Researcher: The target is an SRPBCC family protein from Nitrososphaerota.

Target sequence: MEPKFFHSGIVKKAVIIKAPMGKIWEKISKIAELSWLVGVKKTIFKSKTKQGVDTIRKITFDDGNIIEEHIVGWKKERYFSYIATSGLPLRAYHATISLKPLSKMTCQVTWQSYLNSEEMTKKQFSEFLHFMNSFYNDSLRNLKYSLEH

Starting minibinder: DDDDDDDLFDSLKNKSPYGREFLKAYNDDGDDEESRKRAFDILAKAAEEVIDKSKKLSEETKRKKKEHLERMKNDKTHNISALLRLIMNVLFQ

Modelled complex:
Amino acid sequence: MEPKFFHSGIVKKAVIIKAPMGKIWEKISKIAELSWLVGVKKTIFKSKTKQGVDTIRKITFDDGNIIEEHIVGWKKERYFSYIATSGLPLRAYHATISLKPLSKMTCQVTWQSYLNSEEMTKKQFSEFLHFMNSFYNDSLRNLKYSLEH
Amino acid sequence: DDDDDDDLFDSLKNKSPYGREFLKAYNDDGDDEESRKRAFDILAKAAEEVIDKSKKLSEETKRKKKEHLERMKNDKTHNISALLRLIMNVLFQ
Repeated sequence: MEPKFFHSGIVKKAVIIKAPMGKIWEKISKIAELSWLVGVKKTIFKSKTKQGVDTIRKITFDDGNIIEEHIVGWKKERYFSYIATSGLPLRAYHATISLKPLSKMTCQVTWQSYLNSEEMTKKQFSEFLHFMNSFYNDSLRNLKYSLEH
Repeated sequence: DDDDDDDLFDSLKNKSPYGREFLKAYNDDGDDEESRKRAFDILAKAAEEVIDKSKKLSEETKRKKKEHLERMKNDKTHNISALLRLIMNVLFQ
């Protein structure tokens, strides 16, 4: 039986989208309209606000898993950051989605997170990271498609 | 019997020869849609086999998960993570 520990890691994926930064921001800043995230069934707000710091969203996935997330950073047309407080095998999860304009009609979108796990084996954590990397990659590709077609 | 470890990729390799094939294809970092579709198609075969071989799922649950898998196969986005999630749910509930 492999030993279990608390592990830390980073997930970082980026995509270049042929769309103006403002159009991308308009899409991603509607943080309960998550058709571009893989497997989202519905999202509701648990806060009065729908954007900006202190906004709380509760995301239900099509397998029934529920993740609660709190917005902790927000800069219009630049980035927003959030933490997850439940629904992941993690003691801490902090993520940022950020925009870097490359030209008037192209923008790089980066999704980066820092993770600290619940107690698990190194192999279990590595596989969770691989899943998270695939999830970020798939979702960013879907975002790109939705904005370019 | 299987080690009841919670390792997704070990379980995938042990439950399906397509699982080993997927892992080789997945480590190709091809960014084009054809490479992605190829990896997706291999993983979909692994997913079906994992569902079929499950000793924990009722026949009705297997049928419903296969219907979900068929919907994913018809999805033009070819989301690898959706298939991985389905497999994790079958293997680990």

Modeller: All the structures and effects here come from structure prediction, and no binding has been measured.

Researcher: With the starting binder as the parent, what does Arg85→Gln do?

Modeller: Predicted affinity decreases sharply. Arg85, in the binder's fifth helix, lies against the target's Phe61, Asp63 and Phe131, where a long, positively tipped side chain suits aromatic rings beside an acid. Glutamine is shorter and neutral, and the mutant has no reliable bound pose.

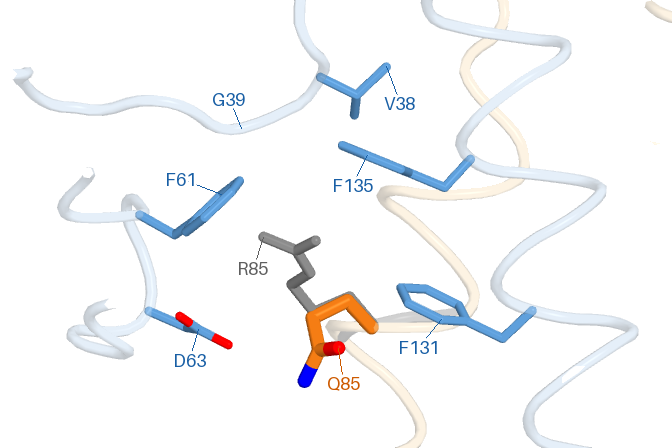
Arg85→Gln overlaid on the parent's pose near target Phe61, Asp63 and Phe131, with the old side chain gray, the new one orange and target residues blue. Here and below, any dashes link polar atoms that lie close in one sampled model; a bond that most other predictions lack is treated as absent in the text.

Researcher: And Ser81→Ala, in the same helix?

Modeller: It brings a large decrease in predicted affinity. Ser81 nestles against the target's Ser134 and Phe135, with backbone hydrogen bonds to Ser134 and Asp138 and a side-chain bond to Asp138. The alanine mutant cannot be placed with confidence, which suggests the hydroxyl is an anchor.

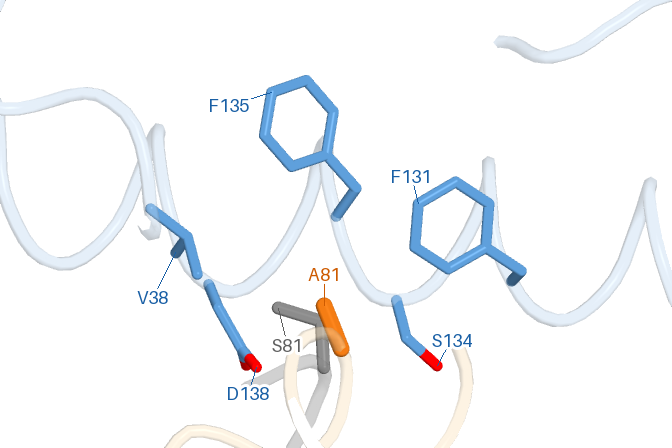
Ser81→Ala beside target Ser134, Phe135 and Asp138.

Researcher: What about Leu8→Phe, in the first helix?

Modeller: Predicted affinity is essentially unchanged, so leucine stays. Both residues rest against the target's Glu127 and hydrogen-bond to it through the backbone, which needs no particular side chain.

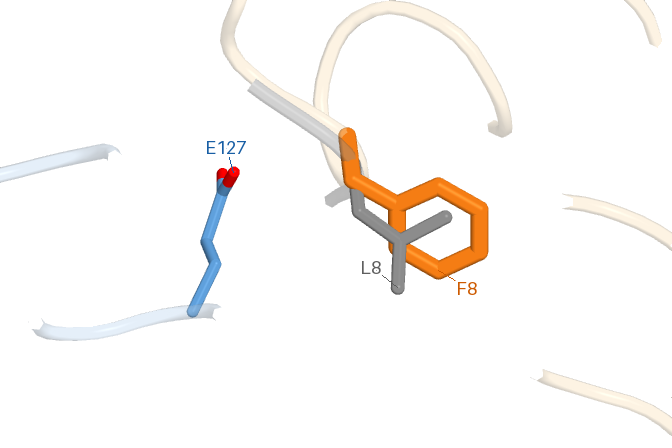
Leu8→Phe beside target Glu127.

Researcher: How does Asp6→Leu fare?

Modeller: Predicted affinity decreases. Asp6, in the binder's opening loop, only grazes the target's Gln124 and Glu127, and leucine makes no lasting contact. That small difference doesn't explain the drop.

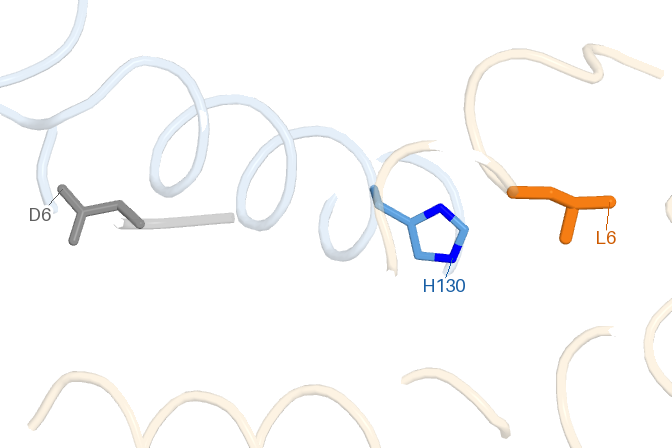
Asp6→Leu near target His130, with the parent overlaid on the mutant's pose.

Researcher: What happens with Met88→Val?

Modeller: Predicted affinity decreases steeply. Met88 reaches from the fifth helix to the target's Phe131, whereas the mutant finds no convincing pose. Valine is probably too short to cover that ring, and its branched shape is less suited to a helix.

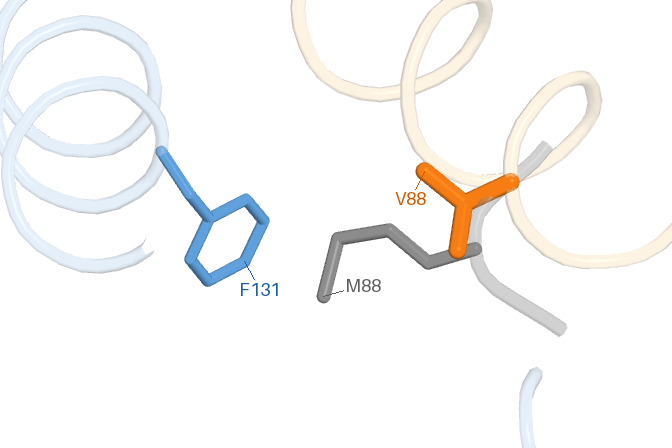
Met88→Val beside target Phe131.

Researcher: And next door, Asn89→Tyr?

Modeller: The decrease in predicted affinity is large. Asn89 hydrogen-bonds to the target's Asp63, and with tyrosine the binding arrangement becomes uncertain. Tyrosine can also donate a hydrogen bond, but its bulky ring likely puts the donor in the wrong place.

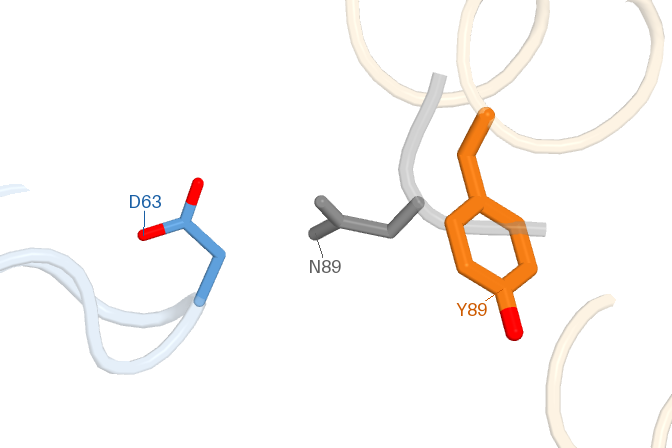
Asn89→Tyr beside target Asp63.

Researcher: What does Asn79→His do?

Modeller: Predicted affinity decreases greatly. Asn79, in the loop before the fifth helix, fits against the target's Val38 and Asp138 and hydrogen-bonds to Asn142. Histidine gives no dependable pose, perhaps because a ring cannot match the small amide's geometry.

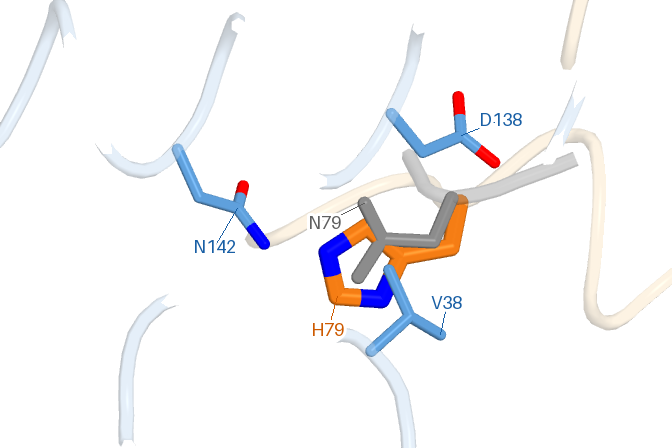
Asn79→His among target Val38, Asp138 and Asn142.

Researcher: How about Tyr26→Phe?

Modeller: Predicted affinity holds about level, and the parent keeps tyrosine. This loop residue only brushes the target's Ser134, while phenylalanine leans on His130. The hydroxyl seems to add little here.

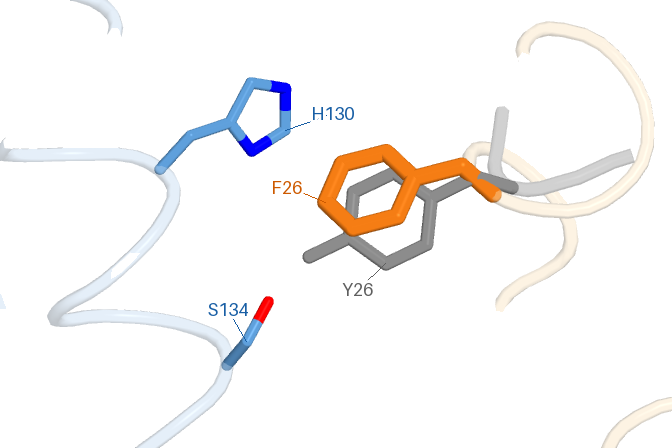
Tyr26→Phe near target His130 and Ser134.

Researcher: What comes of Arg85→Lys?

Modeller: A sharp decrease in predicted affinity. The parent's fit against target Phe61, Asp63 and Phe131 gives way to an uncertain pose. Lysine keeps the positive charge, so arginine's reach and flat guanidinium group probably matter too.

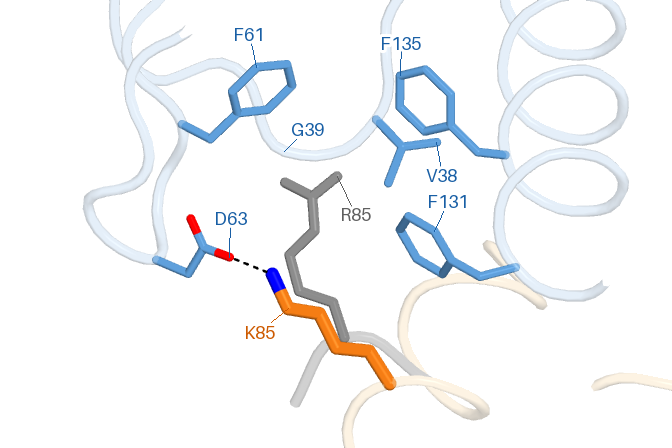
Arg85→Lys near target Phe61, Asp63 and Phe131.

Researcher: And Asn79→Trp?

Modeller: Predicted affinity decreases heavily, with no trustworthy pose. Tryptophan is likely too large for asparagine's place between the target's Val38 and Asp138, and poorly shaped to replace its bond to Asn142.

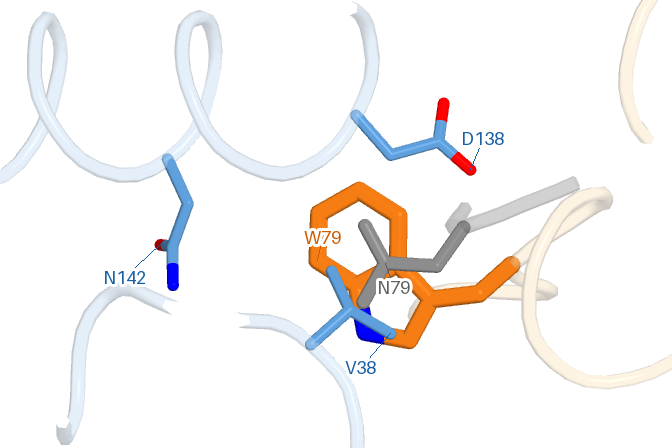
Asn79→Trp among target Val38, Asp138 and Asn142.

Researcher: What does Ile80→Leu give?

Modeller: A large decrease in predicted affinity, and no settled pose. Ile80 meets the target through a backbone hydrogen bond to Asp138, which leucine could also make, so the contacts offer no explanation. Its shape may help seat the fifth helix within the binder.

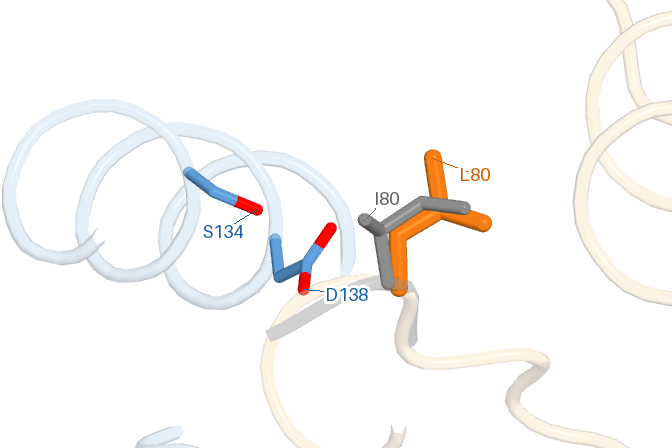
Ile80→Leu near target Ser134 and Asp138.

Researcher: How does Arg85→Tyr compare with the parent?

Modeller: Predicted affinity decreases drastically, and the pose is unreliable. Tyrosine offers a flat face to the target's Phe61 and Phe131, but no charge for Asp63. Taken with glutamine and lysine, this suggests the site needs arginine's shape and charge together.

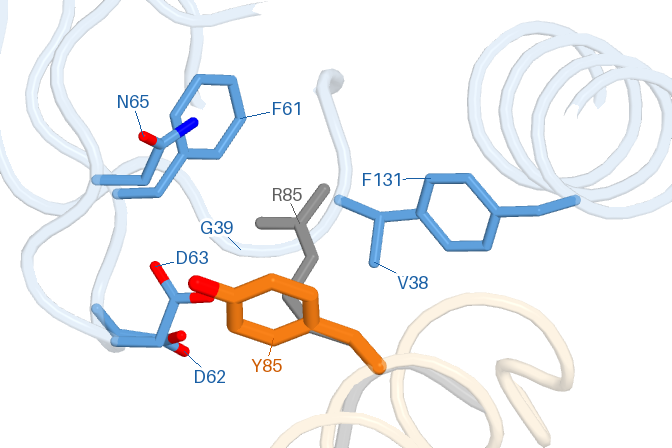
Arg85→Tyr overlaid on the parent's pose near target Phe61, Asp63 and Phe131.

Researcher: What about Tyr26→Gly?

Modeller: Predicted affinity decreases sharply, and the complex is no longer well defined. Losing a faint touch on the target's Ser134 hardly accounts for that. Since phenylalanine is tolerated, the ring may brace the binder's loop, which glycine would leave floppy.

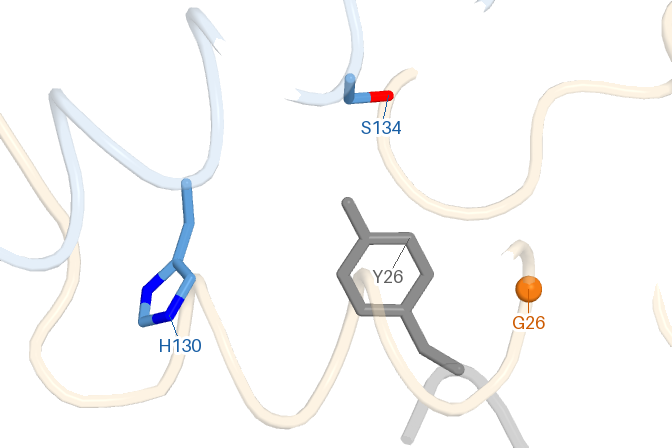
Tyr26→Gly overlaid on the parent's pose near target His130 and Ser134.

Researcher: And Thr77→His?

Modeller: Predicted affinity increases, and this mutant becomes the parent. From the loop before the fifth helix, threonine simply rests on the target's Asn142. Histidine keeps that contact, adds a hydrogen bond to Asn142 and reaches Tyr145. A polar ring seems well matched to an amide beside an aromatic residue.

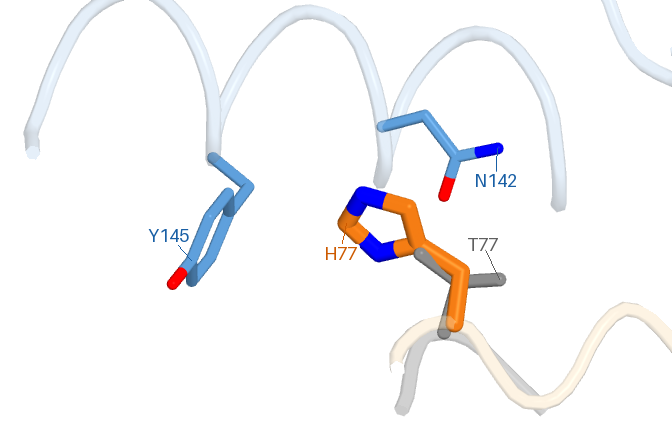
Thr77→His beside target Asn142 and Tyr145.

Researcher: With His77 in place, what does Asn79→Phe do?

Modeller: Predicted affinity decreases by a wide margin. Phenylalanine touches the target's Val38, Asp138 and Asn142, but cannot make asparagine's hydrogen bond, and the binder's His77 loses its bond and packing with Asn142 too. All the rings tried at 79 fare badly, probably because they disturb this closely fitted loop.

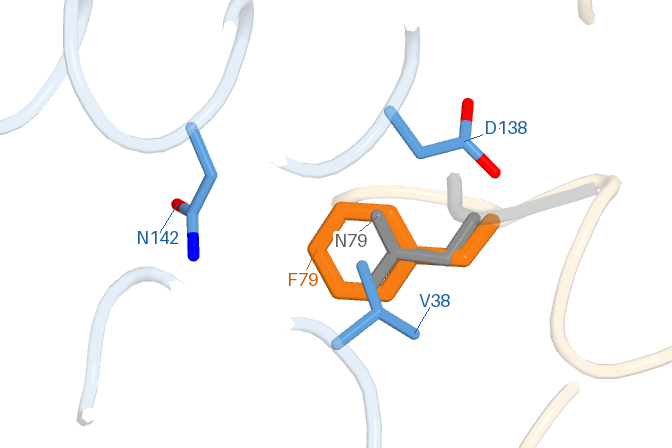
Asn79→Phe among target Val38, Asp138 and Asn142.

Researcher: What happens with Asp7→Ser?

Modeller: Predicted affinity increases, so Ser7 joins His77 in the parent. Asp7, in the opening loop, lies against the target's Lys123 and Glu127, putting two negative charges close together. Serine hydrogen-bonds to Glu127 instead. The binder's Leu8 and Phe9 also recover backbone bonds to Glu127 that the His77 parent lacks, though Leu8 packs less against it. Swapping repulsion for a donor plausibly settles this segment.

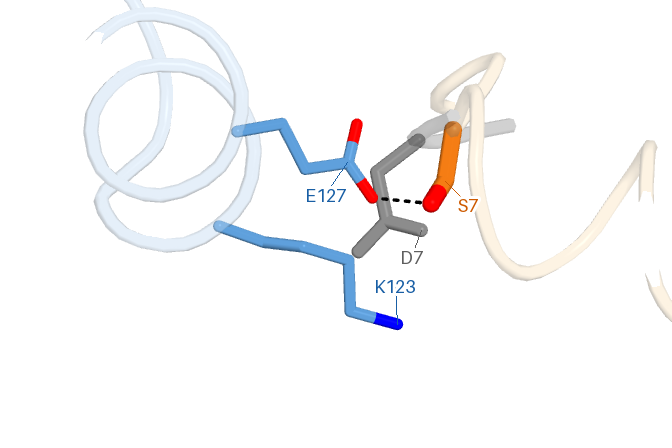
Asp7→Ser near target Lys123 and Glu127.

Researcher: And Ile42→Leu, in the third helix?

Modeller: Predicted affinity increases, and the mutation is carried forward. Neither residue is in steady contact with the target, but the binder's Tyr26 gains a hydrogen bond to the target's Ser134. The effect is presumably indirect, perhaps through leucine's greater ease in a helix or altered internal packing.

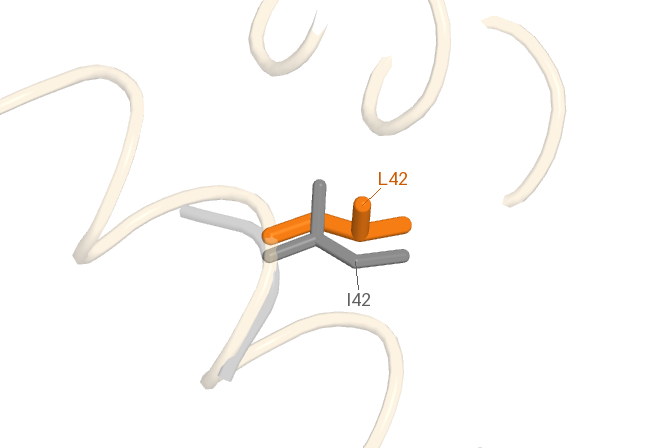
Ile42→Leu, with no target residue close enough to be drawn.

Researcher: What does Tyr26→Phe do in this parent?

Modeller: Predicted affinity barely moves, and tyrosine stays. Phenylalanine trades the hydrogen bond to the target's Ser134 for packing on His130. Either these roughly balance, or that bond contributes little.

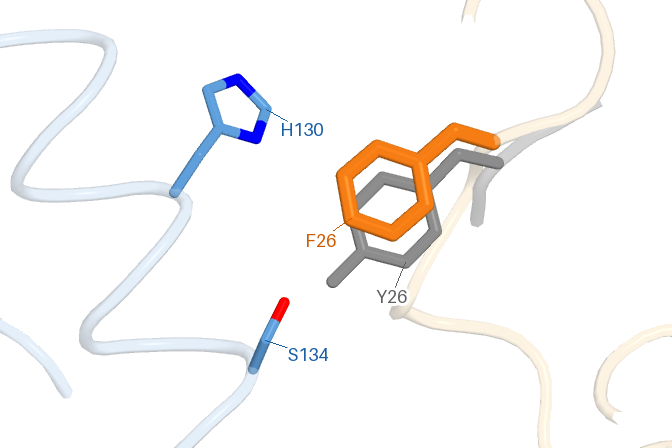
Tyr26→Phe in the Leu42 parent, near target His130 and Ser134.

Researcher: Which design comes out best overall?

Modeller: The one with Asp7→Ser + Ile42→Leu + Thr77→His. Its predicted affinity is far above the starting binder's, and its interface is modelled with confidence.

Final sequence: DDDDDDSLFDSLKNKSPYGREFLKAYNDDGDDEESRKRAFDLLAKAAEEVIDKSKKLSEETKRKKKEHLERMKNDKHHNISALLRLIMNVLFQ

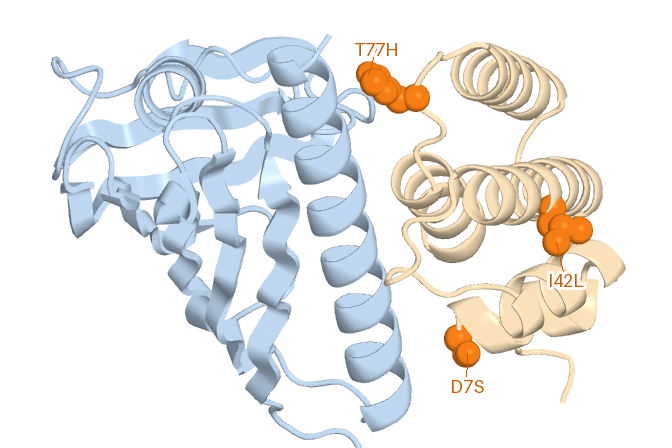
The whole final complex, with the target pale blue, the binder pale orange and the side chains changed by Asp7→Ser + Ile42→Leu + Thr77→His as orange spheres.

Researcher: So what does this target want from a binder?

Modeller: The predictions favor a core built on the binder's fifth helix and the loop before it. That means a small amide at 79 for the target's Asn142, isoleucine at 80, and a small hydroxyl at 81 for Asp138. Arginine at 85 lies on the target's Phe61 and Phe131 and, in the final design, forms a salt bridge with Asp63. Position 88 suits a long hydrophobic side chain against Phe131, and 89 a compact donor for Asp63.

Around that core, they favor a polar ring at 77 for the target's Asn142 and Tyr145, a neutral donor at 7 for Glu127, an aromatic ring at 26, and leucine at 42. The final model also pairs binder acids with the target's Lys13, Lys123 and Arg141, and binder Arg36 with Asp138, though no mutant tests those salt bridges.

The predictions argue against an acid at 7, leucine at 6, glycine at 26, and rings at 79 or 89. They also discourage seemingly mild swaps in the core, where even Arg85→Lys and Ile80→Leu sharply decrease predicted affinity.